User: How can a binder cover a greasy patch while satisfying the charged groups around it? The target is a bacterial HigA family antidote protein, and the binder is a nanobody, numbered sequentially along its chain.

Target: MRLKSPTTTNNVSRKLPKNRPPTHPGEMLLEEFIKPLNITQTKLAQKLGVSYPRLNEIIKGRRSVTPDTALRLSYVLGMSADFWLGLQQDWDLWHAMNGPKAIEIQKLQPLSIVRENLA

Starting nanobody: EVQLLESGGGEVQPGGSLRLSCAASGFTLGYFPMSWYRQAPGKQREWVSTIEFDGKTKYAESVKGRFTISRDNAKNTLYLQMSSLRAEDTAVYYCAKVLNAAVLLGLKDPEPDYWGQGTLVTVKP

Folding the sequences together gives this model.
Amino acid sequence: MRLKSPTTTNNVSRKLPKNRPPTHPGEMLLEEFIKPLNITQTKLAQKLGVSYPRLNEIIKGRRSVTPDTALRLSYVLGMSADFWLGLQQDWDLWHAMNGPKAIEIQKLQPLSIVRENLA
Amino acid sequence: EVQLLESGGGEVQPGGSLRLSCAASGFTLGYFPMSWYRQAPGKQREWVSTIEFDGKTKYAESVKGRFTISRDNAKNTLYLQMSSLRAEDTAVYYCAKVLNAAVLLGLKDPEPDYWGQGTLVTVKP
């Protein structure tokens, strides 16, 4: 029995919503940055050095934020690359947890040499 | 949909301490800057403190060293730990959600887009 556990699940501070998907990075970008800053998607794409379709697909939730995009956003808009990638991670994880393979995944067992040897 | 519900207010002696809580629902608190504001009787609402996405904190000069803003993302809750309370700290305290763009513009007193109902703190004479 462990008497203390300083490395335990404090990282569970990242709570995913149960009843709705989390905010996609494109929605965050549109609602929290583009609209309040009164800039156009065309101008933002130019500043990011990316094509308009690439940016528009991210905003519509059809394209993922990659590390390349996250870095570009961090330099142009501020917010760290970790912020943008974290939003994408939460989105992807939520959909995997609530997607068609969720039941299959939930049935997976931890590795156990003892269990395999007893079977 | 978005709701902010403050609690923890009450009466306290000068020099005392209180911890305010703000339970957020309808959004993930940790994605957005969060602020405390207060309004004393007969005065304008004033900014108290902000915690940013990355955990950086800012305080009004009147409360620096006495108040600590924090959050618990697992509980979706914002806190304000108040210590060394003074009579001028008597006010209704409000939790507020702030736009990320407002923090990027460097505003200390950004205009929040959602407010809580408030909780009263009274520091006795």
């Amino acid at each position: 029995m462990r008497l203390k556990s300083p490395t335990t699940t404090n990282n569970v501070s990242r709570k995913l919503p149960k009843n709705r998907p989390p905010t996609h990075p494109g929605e965050m970008l549109l609602e929290e940055f583009i609209k309040p800053l009164n800039i156009t998607q065309t101008k933002l794409a130019q500043k990011l050095g990316v094509s308009y379709p690439r940016l528009n697909e991210i905003i519509k939730g059809r394209r993922s934020v990659t590390p390349d995009t996250a870095l570009r956003l961090s330099y142009v808009l501020g917010m760290s690359a970790d912020f943008w990638l974290g939003l994408q991670q939460d989105w992807d994880l939520w959909h995997a947890m609530n997607g068609p393979k969720a039941i299959e995944i939930q049935k997976l067992q931890p590795l156990s040499i003892v269990r395999e040897n007893l079977a | 949909e978005v709701q902010l519900l403050e609690s923890g207010g009450g009466e306290v002696q000068p020099g005392g301490s209180l911890r305010l809580s703000c339970a957020a629902s309808g959004f993930t608190l940790g994605y957005f800057p969060m602020s405390w504001y207060r309004q004393a009787p007969g005065k304008q609402r004033e900014w108290v403190s902000t915690i940013e996405f990355d955990g950086k904190t800012k305080y009004a000069e009147s409360v620096k060293g006495r108040f600590t803003i924090s959050r618990d993302n697992a509980k979706n809750t914002l806190y304000l730990q108040m210590s060394s309370l003074r009579a001028e700290d008597t006010a209704v305290y409000y939790c507020a959600k702030v736009l990320n763009a407002a923090v990027l513009l460097g505003l200390k007193d950004p205009e929040p887009d959602y407010w809580g109902q408030g909780t009263l703190v009274t520091v006795k004479p």

Advisor: It has to match both kinds of chemistry. The target's helices present nonpolar Met28, Phe33, Leu37, Phe83 and Leu87 alongside acidic Glu32 and Asp90, while its loops add Arg20 and Met79. Every structure and outcome here is a computed estimate, presumably sensible but never measured.

User: What happens with phenylalanine 32 to asparagine and asparagine 100 to arginine in the binder?

Advisor: The pair is predicted to be severely damaging. Originally, Phe32 lies against target Met28 and Glu32, while Asn100 meets target Phe33 and makes a backbone hydrogen bond with Glu32. The candidate has no reliable placement, and neither substitution can be blamed alone.

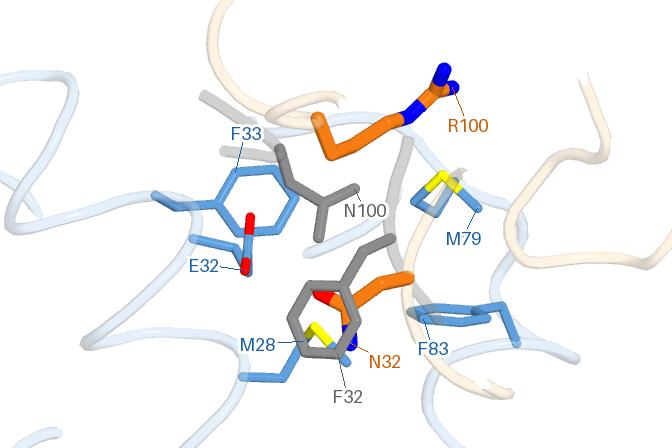
Phenylalanine 32 to asparagine and asparagine 100 to arginine, with old side chains gray, new ones orange, and target residues including Met28, Glu32 and Phe33 blue. In every panel, a dashed line is a polar contact in that particular model; only those that persist from model to model count as bonds in the text.

User: And valine 98 to isoleucine?

Advisor: Predicted affinity is essentially unchanged. Either side chain only grazes target Glu32, so the starting design remains the baseline.

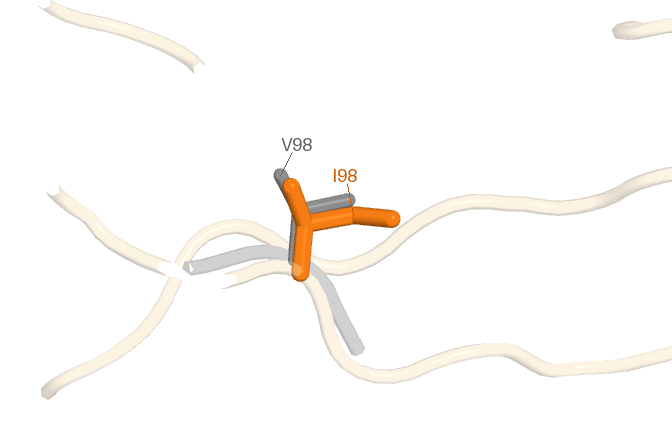
Valine 98 to isoleucine, with no target residue near enough to draw.

User: What about phenylalanine 27 to aspartate with leucine 105 to glutamine?

Advisor: The predicted effect is strongly negative. Phe27 only brushes target Arg20, while Leu105 rests on target Leu37. Making both polar may sacrifice nonpolar packing, but no dependable complex emerges to show this.

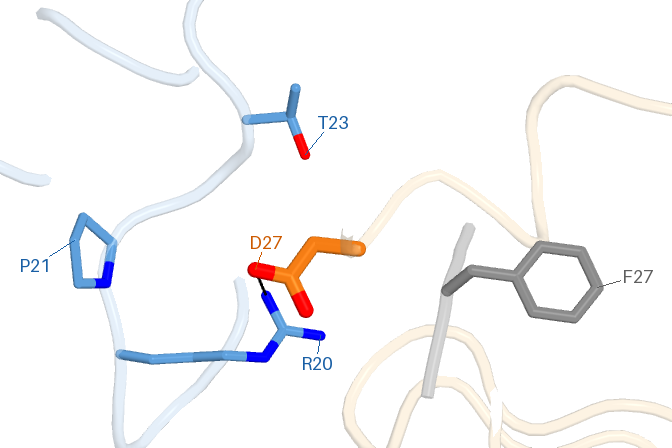
Phenylalanine 27 to aspartate, near target Arg20, Pro21 and Thr23.

User: How does threonine 28 to asparagine fare?

Advisor: The modelled interface improves, and this becomes the baseline. Threonine scarcely reaches target Arg20, whereas asparagine lies against Pro17 and Arg20 and hydrogen-bonds to the backbone of Pro21. Its longer reach and amide group plausibly suit this target loop.

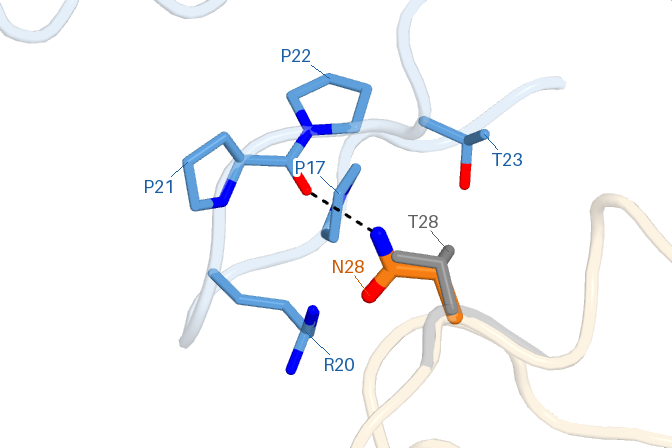
Threonine 28 to asparagine, with the old binder overlaid on the new pose beside target Pro17, Arg20 and Pro21.

User: Tyrosine 31 to arginine, together with leucine 105 to valine?

Advisor: This candidate is computed to be highly unfavorable. Tyr31 contacts target Pro22, Thr23 and Leu87 and hydrogen-bonds to Asp90. Arginine forms a salt bridge with Asp90 and bonds to the target's Gly86 backbone, but leaves Pro22 and Thr23. Meanwhile, the shorter Val105 nearly loses target Leu37, and binder Asn28 loses its bond to Pro21. The salt bridge apparently cannot repay these losses.

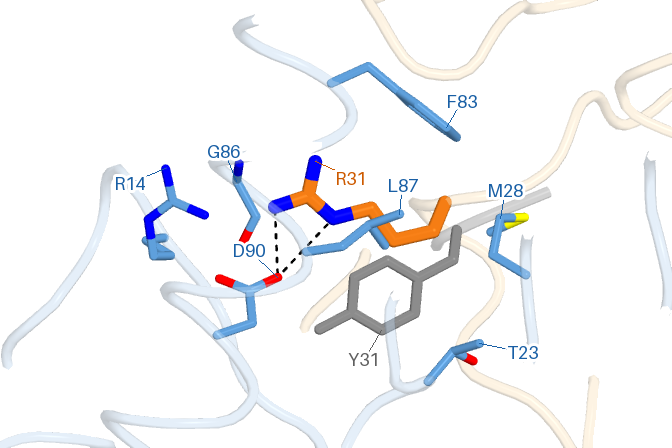
Tyrosine 31 to arginine, near target Gly86, Leu87 and Asp90.

User: What of leucine 99 to valine and alanine 101 to isoleucine?

Advisor: Predicted affinity is much lower. In the baseline, Leu99 touches target Glu32 and Pro36, and Ala101 sits against target Phe33 and Leu37, bonding backbone to backbone with Glu32. Branching close to the main chain might crowd this CDR3 segment, though without a trustworthy pose that is conjecture.

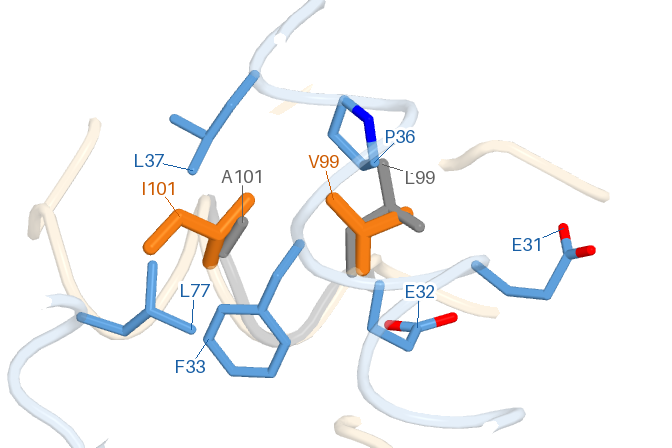
Leucine 99 to valine and alanine 101 to isoleucine, near target Glu32, Phe33, Pro36 and Leu37.

User: And tyrosine 31 to asparagine with aspartate 54 to serine?

Advisor: Together they are predicted to be very damaging. The ring reaching target Leu87 and Asp90 is gone, and the binder cannot be placed with confidence. Asp54 has no consistent target partner, so suspicion falls on position 31, without proof.

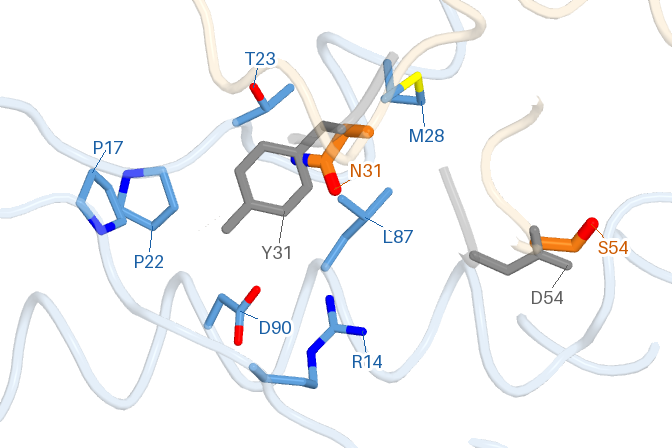
Tyrosine 31 to asparagine and aspartate 54 to serine, with target Pro22, Thr23, Leu87 and Asp90.

User: What does tyrosine 31 to methionine do?

Advisor: The modelled interface deteriorates sharply. Methionine touches target Phe83 and Leu87 but has no hydroxyl to offer Asp90. The binder shifts, and its Asn28, Phe53 and Ala101 lose target Pro17, Met79 and Phe33, respectively. This lone substitution suggests that tyrosine helps position the whole nanobody.

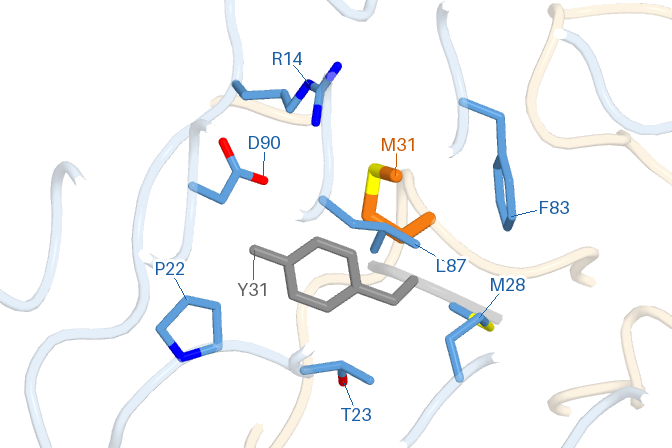
Tyrosine 31 to methionine, near target Phe83, Leu87 and Asp90.

User: How about phenylalanine 53 to tryptophan and leucine 104 to threonine?

Advisor: The pair is computed to be favorable, and both join the baseline. Tryptophan keeps the contacts with target Met79 and Phe83, using a broader ring. Threonine gives up target Phe33, retains Gly78 and Met79, and hydrogen-bonds to the Leu77 backbone. Elsewhere, binder Tyr31 gains target Met28, and binder Asn100 gains Met79. Either substitution could be responsible.

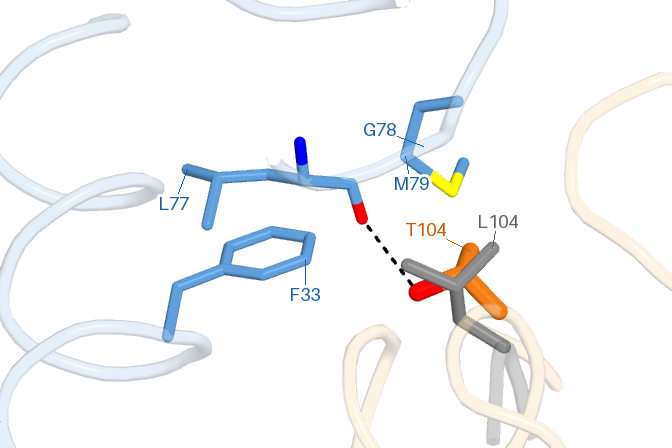
Leucine 104 to threonine, near target Phe33, Leu77, Gly78 and Met79.

User: Asparagine 100 to histidine?

Advisor: It is predicted to be tolerated, with no clear gain, so the baseline stands. Histidine preserves the backbone bond to target Glu32 and the contacts with Phe33 and Met79, while also reaching Met28 and Phe83. The contacts do not explain why this wider coverage brings no benefit.

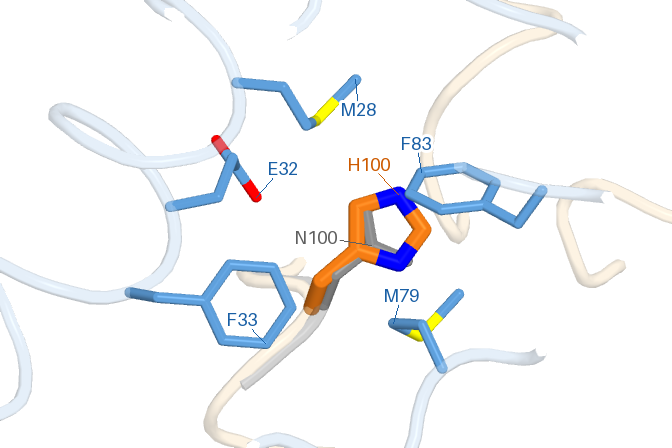
Asparagine 100 to histidine, among target Met28, Glu32, Phe33, Met79 and Phe83.

User: What about phenylalanine 32 to leucine with aspartate 109 to asparagine?

Advisor: Predicted affinity is higher, and both are carried forward. Leucine meets target Met28 and Glu32 as phenylalanine does. Neighboring binder Tyr31 trades target Pro22, Thr23 and Met28 for Phe83 and Gly86, hydrogen-bonding to the glycine's backbone. The smaller leucine may permit that move. Position 109 makes no lasting contact either way, although removing its charge could also matter.

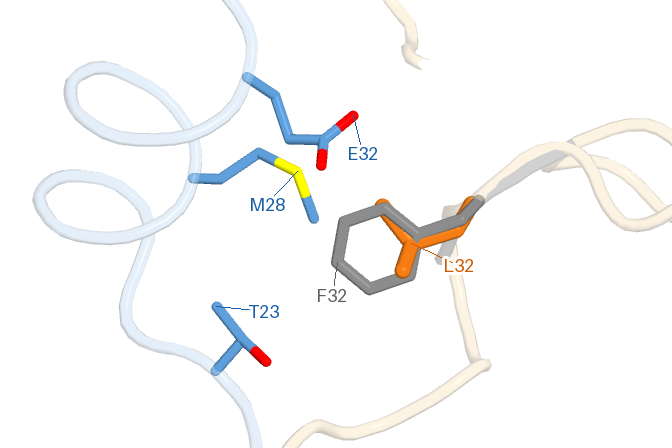
Phenylalanine 32 to leucine, near target Thr23, Met28 and Glu32.

User: And asparagine 100 to histidine on this baseline?

Advisor: The predicted effect is again neutral, so asparagine stays. Both residues meet target Phe33 and Phe83 and keep the backbone bond to Glu32. Histidine's extra packing against Glu32 and Met79 seems to add little.

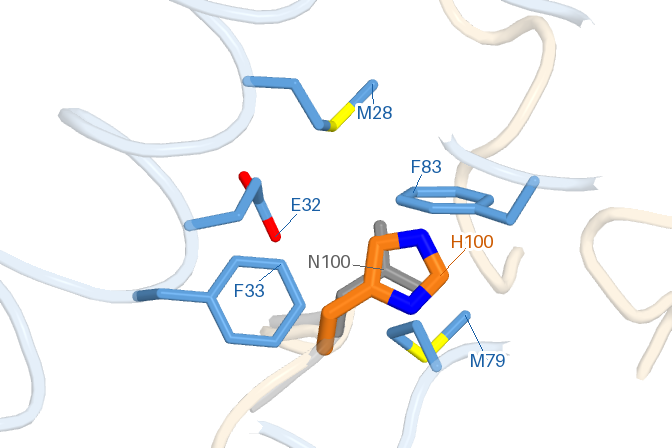
Asparagine 100 to histidine, beside target Glu32, Phe33, Met79 and Phe83.

User: Valine 98 to isoleucine, together with threonine 104 to valine?

Advisor: This candidate is predicted to be advantageous and becomes the baseline. Thr104 by now contacts only target Met79, while valine, similar in shape but nonpolar, adds Phe33. Binder Ala101 exchanges Phe33 for target Pro36. Ile98 still only skims target Glu32 and is neutral alone in the starting design, so valine is the likelier contributor.

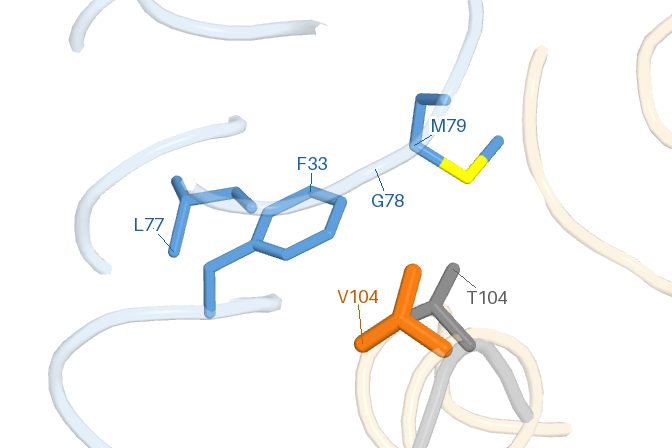
Threonine 104 to valine, near target Phe33 and Met79.

User: How do glycine 26 to proline and threonine 57 to glutamine fare?

Advisor: Predicted affinity stays about level, and neither is kept. Position 26 goes from a glancing contact to a backbone hydrogen bond with target Arg20, but binder Asn28 loses its own bond to that arginine, perhaps an even trade. Neither residue at 57 steadily engages the target.

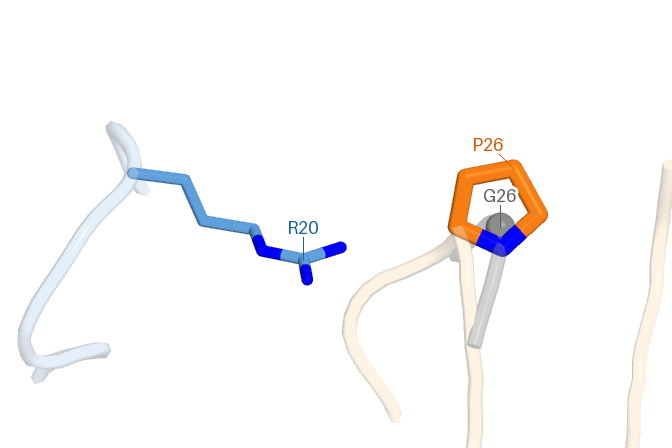
Glycine 26 to proline, beside target Arg20.

User: What about phenylalanine 27 to aspartate with asparagine 28 to aspartate?

Advisor: The pair is computed to be unfavorable. Asn28 hydrogen-bonds to target Arg20, Thr23 and the Pro21 backbone, whereas Asp28 bonds only to the Thr23 backbone. Asp27 loses phenylalanine's faint contact with Arg20, and neither acid forms a salt bridge there. Losing the amide's hydrogen bond donor may be part of the cost.

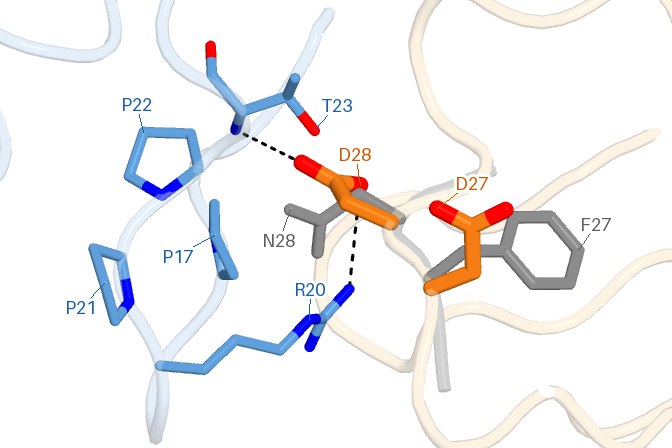
Phenylalanine 27 to aspartate and asparagine 28 to aspartate, near target Arg20, Pro21 and Thr23.

User: Which design comes out best, and what does this target want?

Advisor: The best carries Asn28, Leu32, Trp53, Ile98, Val104 and Asn109. Its interface is confidently modelled, and its predicted affinity is far higher than the starting design's.

Final nanobody: EVQLLESGGGEVQPGGSLRLSCAASGFNLGYLPMSWYRQAPGKQREWVSTIEWDGKTKYAESVKGRFTISRDNAKNTLYLQMSSLRAEDTAVYYCAKILNAAVVLGLKNPEPDYWGQGTLVTVKP

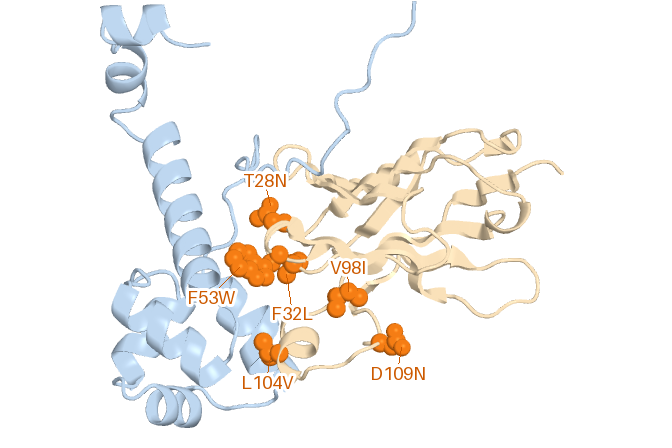
The whole final complex, with the target pale blue, the binder pale orange, and side chains that differ from the start as orange spheres.

In CDR1, the predictions favor an amide at 28 for the target's Arg20 to Thr23 loop, and tyrosine at 31 to cover target Leu87 while bonding to Asp90. Single substitutions support both choices.

For the nonpolar patch, they favor binder Leu32 against target Met28, Trp53 against Met79 and Phe83, and Val104 against Phe33 and Met79, though each arrives with a second substitution. In CDR3, the favored design keeps Lys97 paired with target Glu32, backbone bonds from positions 100 and 101 to that same residue, and Leu99, Ala101 and Leu105 over target Pro36 and Leu37. Position 100 accepts asparagine or histidine.

The predictions argue against replacing Tyr31. On evidence from pairs alone, they also discourage acids at 27 and 28, asparagine at 32 with arginine at 100, valine at 99 with isoleucine at 101, and a shorter or polar side chain at 105.